Fitting a nanobody to the UPF0235 protein GOHSU_12_00540

A methionine stands at the very tip of the target chain, its long, oily side chain lying among residues of our nanobody. The target is the UPF0235 protein GOHSU_12_00540 from Actinomycetes, possibly just one domain of it. Nobody has measured binding here; every structure and outcome comes from computer prediction.

The target sequence is: MAAAPQQIAVTVKPNSKKGPLVQTGPDGALTVYVREPATEGKANKAVGVLLAEHFGVPKSAVVLVGGATSRLKRFRIR

The starting nanobody is: QVQLVESGGGLVQAGGSLTLSCVASGRTSSIITVGWFRQAPGKEREFVAAINLYIGTTNYADSVKGRFTISRDDAKNTVYLQMNSLKPEETAVYYCAARVGGGGVYREEYYDYWGQGTQVTVSS

Modelled complex:
Amino acid sequence: MAAAPQQIAVTVKPNSKKGPLVQTGPDGALTVYVREPATEGKANKAVGVLLAEHFGVPKSAVVLVGGATSRLKRFRIR
Amino acid sequence: QVQLVESGGGLVQAGGSLTLSCVASGRTSSIITVGWFRQAPGKEREFVAAINLYIGTTNYADSVKGRFTISRDDAKNTVYLQMNSLKPEETAVYYCAARVGGGGVYREEYYDYWGQGTQVTVSS
């Protein structure tokens, strides 16, 4: 198949009753819904867990590489 | 919106080798897992092998471990199944399948896209 992309774009929706949910959009972009609030890293931890499950990889393979203060984040899966 | 095409099937003597190819086209950027399944006459379709396209992890059915190898060529949008030391009971239609997701690779119901299959016949 085509090579896995170097980075993936992820939109995070904290405080969402839709969560936990990962939605795949066009071009492989993801929207991740988590029930956790954005505060104290709770949403970020929940996002990491969901992405690891979605990609079938250890959580340590999920690395945030951009957009730390934004709902639009970029991840590398290694 | 994803199409998978298998090739490389055919007739081979027991103990022989064969390489299957699966070429993907369409909107392939969301695919995380590619798997091979097979269905012998009168039997249910069964898992053979899978590869995670992100980290390269491979999984094999116990019956094929050590004899089959799944691999990929990213430049050609192709996943391969190298089958060595083939046995007559491995006569089957072999299917390529793709999943938007990791994990659960053994379960055919988790795969989103399927090829039409390629026949492999292993003679005694």

Numbering runs sequentially along each chain, without any antibody scheme. The nanobody's framework and the loops CDR1 and CDR2 surround the target's Met1, while all three CDRs approach a helix ending in the target's Glu53, His54 and Phe55. Each candidate alters the nanobody and is compared with the baseline, the best design so far.

Does asparagine in place of Ser29, with leucine in place of Gly102, improve binding, or is it a liability? It's a large predicted liability. In the baseline, Ser29 in CDR1 hydrogen-bonds to the backbone of the target's Gly28, and Gly102 in CDR3 makes a backbone-to-backbone hydrogen bond with the target's His54. The candidate cannot be placed reliably, perhaps because so close an approach leaves no room for leucine.

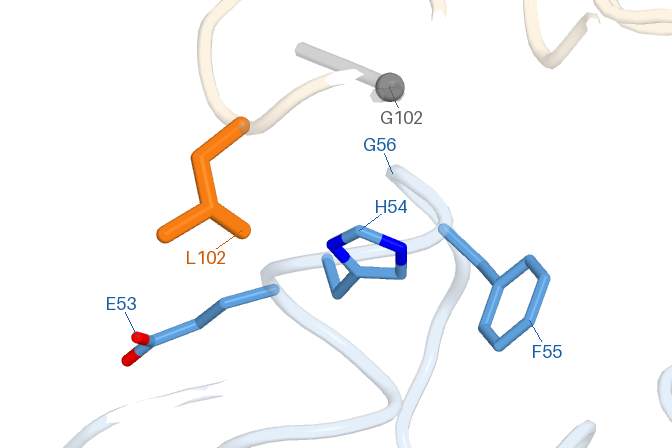
Leucine at 102, overlaid on the earlier pose near the target's His54 and Phe55, with old side chains gray, new ones orange and target residues blue. Here and below, any dashes link polar atoms that lie close in one sampled model; the text counts only contacts that most of the models share.

Would swapping the baseline for a candidate with phenylalanine in place of Leu53 and glycine in place of Tyr54 improve our hit? No, a major setback is predicted. In CDR2, Leu53 rests against the target's Met1, and Tyr54 against its Ala4, Pro5, Phe55 and Ile77. No dependable pose remains, and stripping the ring from that hydrophobic patch is a plausible cause.

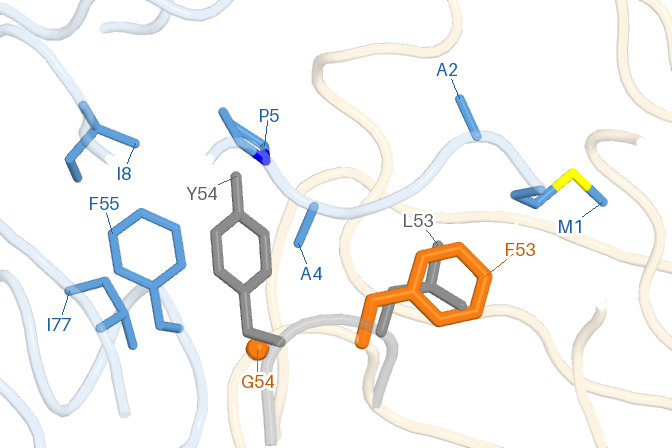
Phenylalanine at 53 and glycine at 54, overlaid on the earlier pose near the target's Met1, Pro5 and Phe55.

What happens to affinity with serine in place of Gly102 and glutamate in place of Gly103? Predicted affinity falls sharply. These glycines lie at the helix end, where Gly103 just grazes the target's Gly56. The docking becomes uncertain; serine may crowd the backbone bond, or the target's Glu53 may repel the new glutamate.

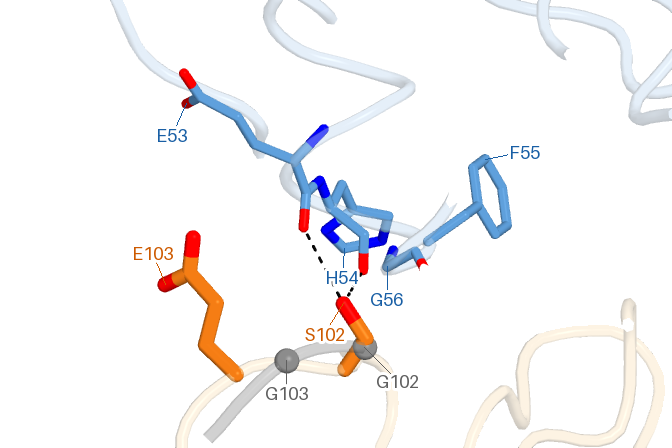
Serine at 102 and glutamate at 103, with the target's Glu53 through Gly56.

Would isoleucine in place of Tyr54 and glutamine in place of Val100 leave the nanobody binding any differently? Yes, far more weakly in the prediction, with no settled pose. Isoleucine is hydrophobic but lacks tyrosine's broad face, and polar glutamine may be a poor substitute where CDR3's Val100 leans on the target's Thr24.

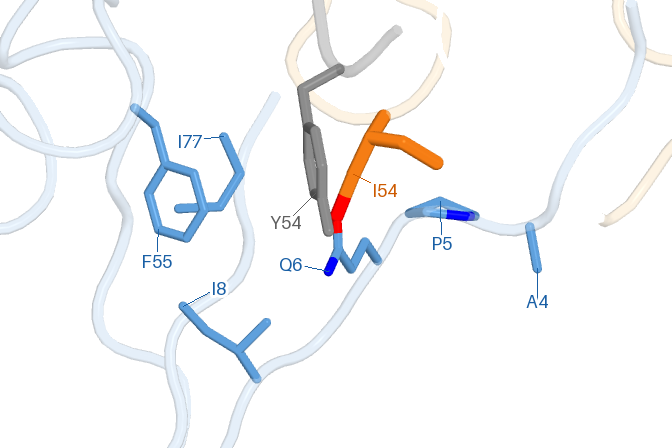
Isoleucine at 54, with the target's Pro5, Phe55 and Ile77.

Does serine in place of Ile32, with histidine in place of Gly103, help or hurt? It is predicted to hurt badly. Ile32 in CDR1 covers the target's His54 and Phe55, and a small hydroxyl group would offer those rings little. With the pose now in doubt, though, we cannot separate that from the added histidine.

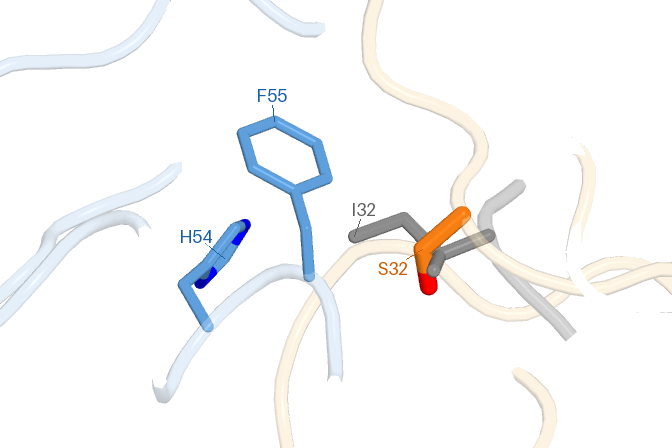
Serine at 32, with the target's His54 and Phe55.

Would leucine in place of Ile55 and glutamate in place of Gly102 give us a better hit? No, the model sees a severe setback and no clear way to dock. Ile55 in CDR2 sits against the target's Val57 and Arg78. Leucine keeps its size and greasiness, so the likelier suspect is a charged side chain at the tight glycine position.

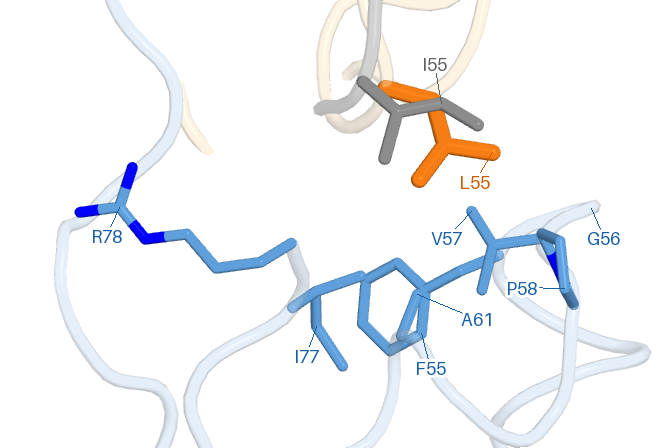
Leucine at 55, overlaid on the earlier pose near the target's Val57 and Arg78.

What happens to affinity with leucine in place of Ser29 and methionine in place of Asn52? It is expected to drop steeply. Both original side chains hydrogen-bond to target backbone, Ser29 at Gly28 and CDR2's Asn52 at Phe55. Neither bulkier replacement can donate such a bond, which may be why no trustworthy complex emerges.

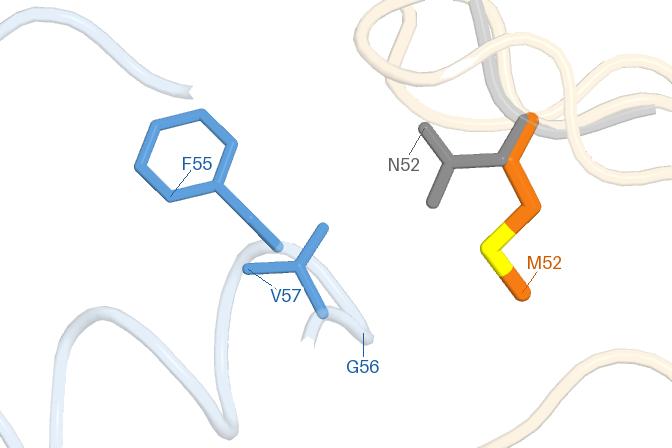
Methionine at 52, overlaid on the earlier pose near the target's Phe55, Gly56 and Val57.

Would tyrosine in place of Ser29 and aspartate in place of Gly102 alter binding? Yes, modelled binding is much weaker and the placement unreliable. Both changes put larger groups where small residues meet target backbone, at Gly28 and His54 respectively, so crowding at either is possible.

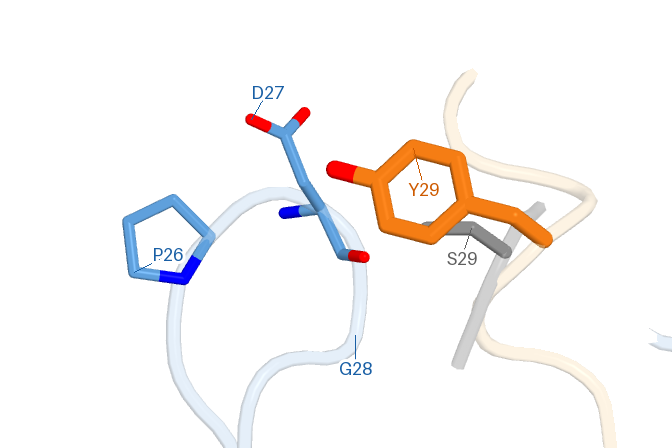
Tyrosine at 29, overlaid on the earlier pose near the target's Pro26, Asp27 and Gly28.

Is aspartate in place of Gly101, with alanine in place of Gly103, an improvement or a liability? It's a predicted liability. These glycines only brush the target's His54 and Gly56, yet the candidate has no convincing pose. Glycine allows backbone angles that other residues resist, and the loop may need that freedom.

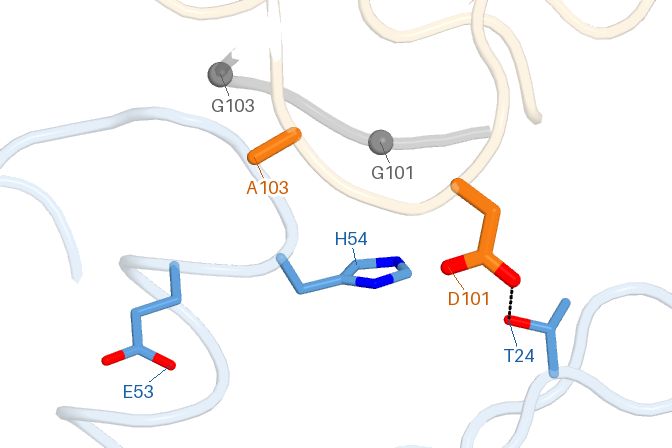
Aspartate at 101 and alanine at 103, with the target's Thr24, Glu53 and His54.

Would arginine in place of Thr57 and alanine in place of Glu108 improve our hit? Yes, an improvement is predicted, and this becomes the baseline. Thr57 in CDR2 had no lasting contact, whereas arginine reaches the backbone of the target's Gly56 with a hydrogen bond. Meanwhile the nanobody's Ile55 loses touch with the target's Arg78. Position 108 in CDR3 makes no steady contact either way, but removing its charge could matter, so neither change can claim the gain.

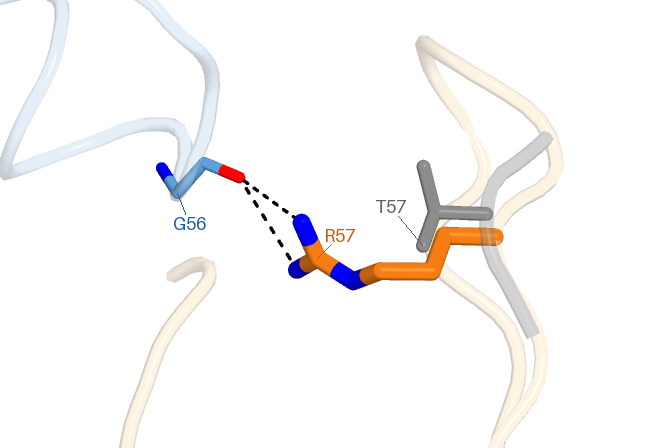
Arginine at 57, with the target's Gly56.

What happens to affinity with alanine in place of Gly101 and lysine in place of Gly103? Computed affinity plunges, and the pose becomes doubtful. Lysine might seem suited to the target's nearby Glu53, but any attraction fails to rescue this pair. Losing the glycine beside the target's His54 may again restrict the loop.

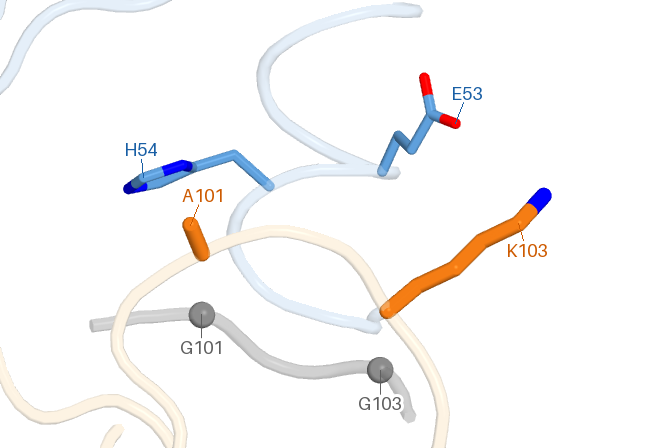
Alanine at 101 and lysine at 103, with the target's Glu53 and His54.

Would glycine in place of Ser30 and alanine in place of Gly102 make any difference to binding? Yes, it is predicted to be far weaker, without a credible pose. Ser30 in CDR1 has no regular target contact, so suspicion falls on position 102, where even a methyl group may obstruct the backbone bond to the target's His54. A loosened CDR1 remains another possibility.

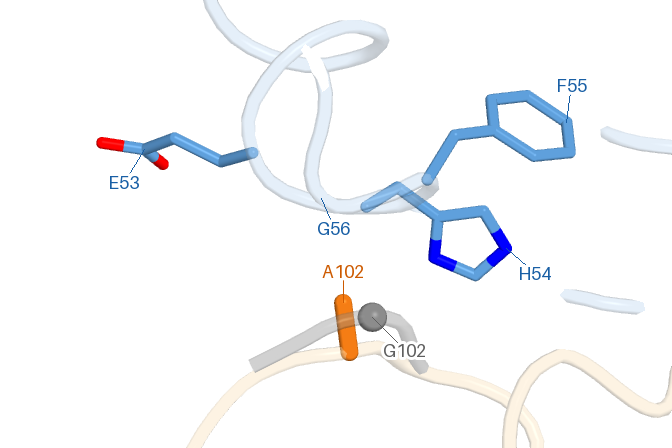
Alanine at 102, with the target's Glu53 through Gly56.

Does alanine in place of Ser29, with valine in place of Ile32, improve binding or weaken it? It improves predicted binding, and both changes are carried forward. Position 29 trades its hydrogen bond to the target's Gly28 for contact with Asp27, while Val32 keeps the target's Phe55 and lets go of His54. The nanobody's Val100 gains a backbone hydrogen bond to that histidine, and its Asn77 nestles against the target's Ala2. Slightly smaller side chains may let the surfaces settle together.

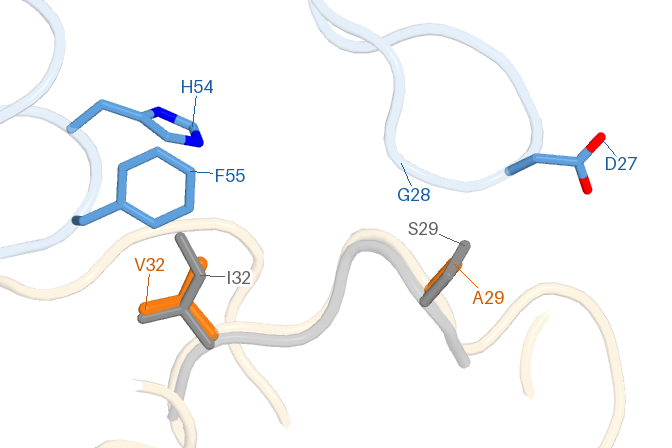
Alanine at 29 and valine at 32, with the target's Asp27, Gly28, His54 and Phe55.

Would valine in place of Ile55 and threonine in place of Gly101 make a better hit? No, it's a predicted setback. Valine still meets the target's Val57, and threonine makes fuller contact with its His54, but the nanobody's Val100 comes away from the target's Thr24. The new contact may come at the price of shifting CDR3.

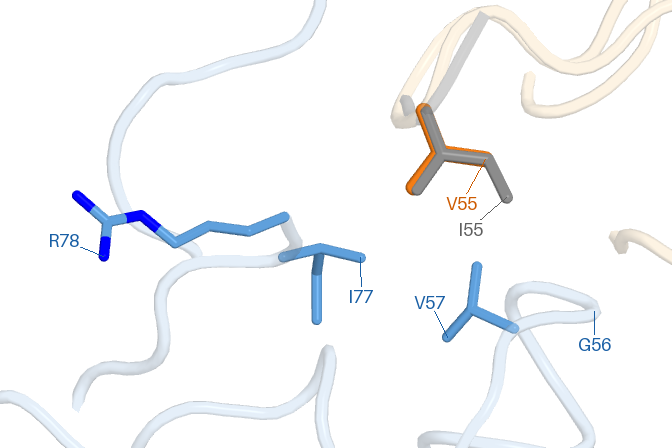
Valine at 55, with the target's Val57, Ile77 and Arg78.

What happens to affinity with methionine in place of Val34 and arginine in place of Gly103? Predicted affinity falls. Position 34 in CDR1 still touches the target's Met1, and arginine now lies along its Glu53. These contacts don't explain the loss, though a longer side chain might crowd the space around Met1.

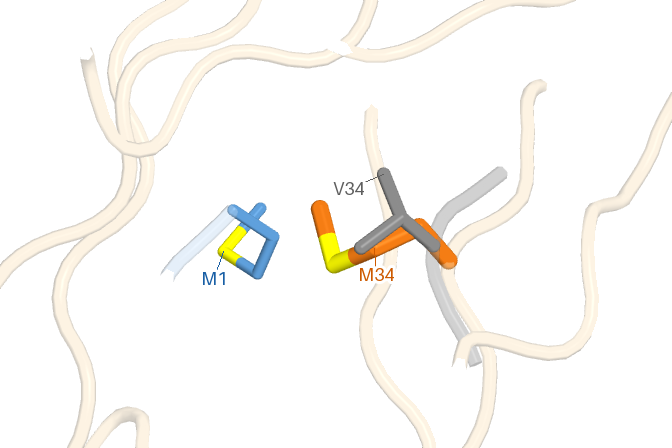
Methionine at 34, with the target's Met1.

Would tryptophan in place of Leu53 and glutamine in place of Gly101 change how the nanobody binds? Yes, it is expected to bind far more weakly, and its position is unresolved. Tryptophan may be too large beside the target's Met1, and glutamine removes the flexible glycine next to its His54.

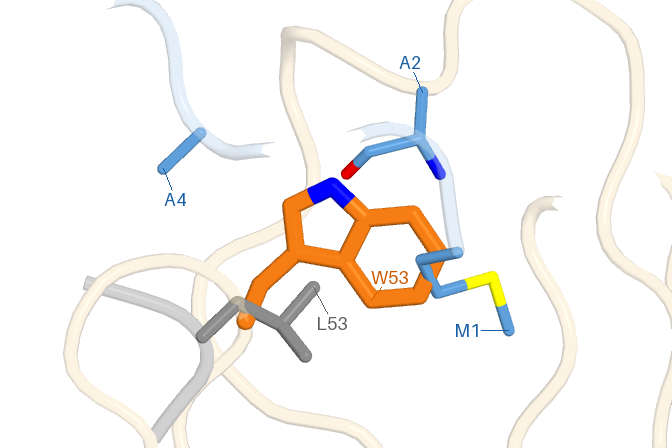
Tryptophan at 53, overlaid on the earlier pose near the target's Met1, Ala2 and Ala4.

Is arginine in place of both Gly103 and Gly104 a help or a liability? It helps predicted binding, giving us a new baseline. Arg103 lies against the target's Glu53 and hydrogen-bonds to its backbone, a natural role for arginine where a helix ends in exposed carbonyls. Arg104, like the glycine before it, finds no steady partner, though its charge may contribute. Arg103 also appeared in the weaker candidate with Met34, which casts further suspicion on that methionine.

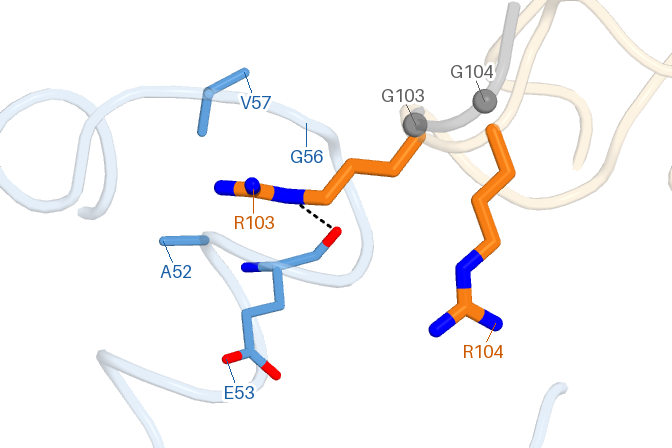
Arginines at 103 and 104, with the target's Ala52, Glu53 and Gly56.

Would threonine in place of Gly102 and asparagine in place of Arg103 improve our hit? No, a large setback is predicted, with no secure docking. Branched threonine may block the close approach to the target's His54, while asparagine lacks the reach and charge that arginine brings to its Glu53.

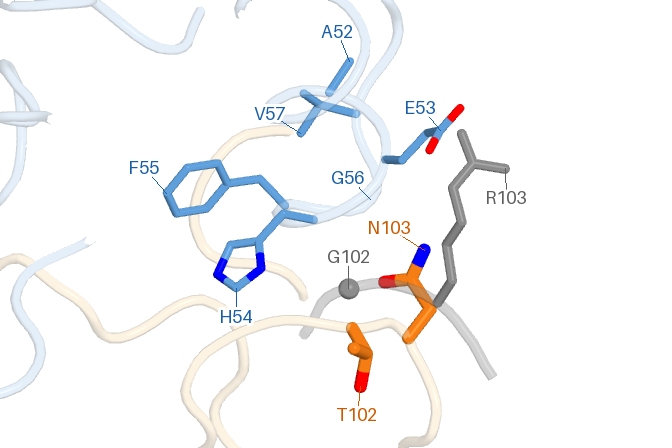
Threonine at 102 and asparagine at 103, with the target's Glu53, His54 and Phe55.

What happens to affinity with threonine in place of Arg57 and leucine in place of Val105? Predicted affinity holds about steady, and the baseline stays. The hydrogen bond to the target's Gly56 disappears, but the nanobody's Arg103 now touches that glycine, and position 105 in CDR3 still has no steady contact. Arg57 therefore seems dispensable in this setting.

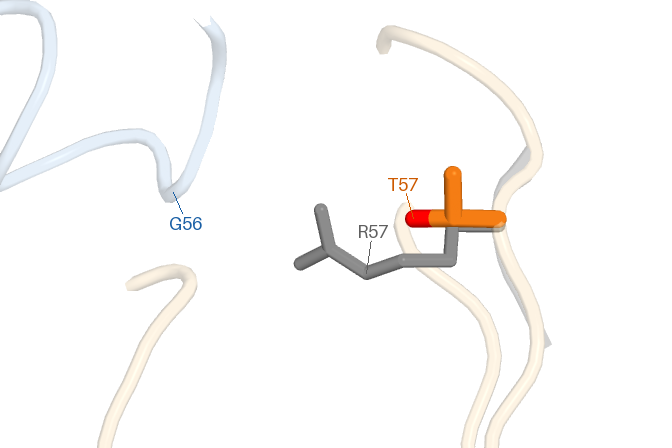
Threonine at 57, with the target's Gly56.

The best design overall carries Ala29, Val32, Arg57, Arg103, Arg104 and Ala108. It is predicted to bind far better than the start, with a confidently modelled interface.

Its sequence is: QVQLVESGGGLVQAGGSLTLSCVASGRTASIVTVGWFRQAPGKEREFVAAINLYIGRTNYADSVKGRFTISRDDAKNTVYLQMNSLKPEETAVYYCAARVGGRRVYRAEYYDYWGQGTQVTVSS

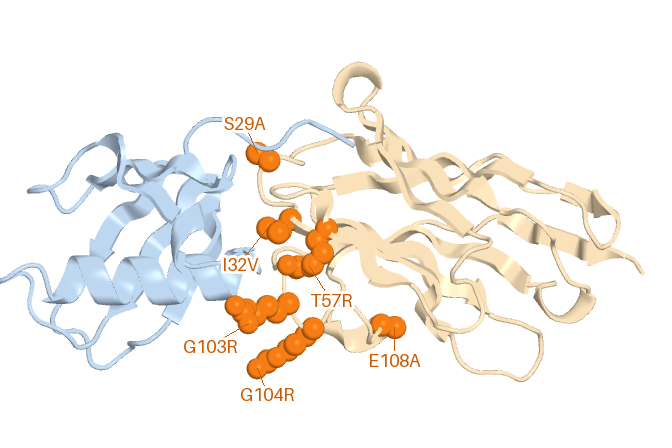
The final complex, target pale blue and nanobody pale orange, with side chains that differ from the start as orange spheres.

So what does this target want? The predictions favor a hydrophobic cradle for its Met1, made from the nanobody's Ala24, Val34, Leu53 and Val79, with framework Asn77 and Thr78 hydrogen-bonding to the target's backbone. They favor the broad ring of Tyr54 against the target's Ala4, Pro5, Ile8, Phe55 and Ile77. Modest nonpolar side chains suit nanobody positions 29, 32, 55 and 100, while Asn52 supplies a hydrogen bond to the backbone of the target's Phe55.

At the helix end, the predictions favor glycine at nanobody positions 101 and 102, followed by arginine to engage the target's Glu53. Arginine at 57 appears optional. Avoid replacing either glycine, removing the tyrosine ring, or adding bulk at 29, 34 or 53. Every candidate that did so fared worse in the model, although the changes always came in pairs, so each single preference remains an inference.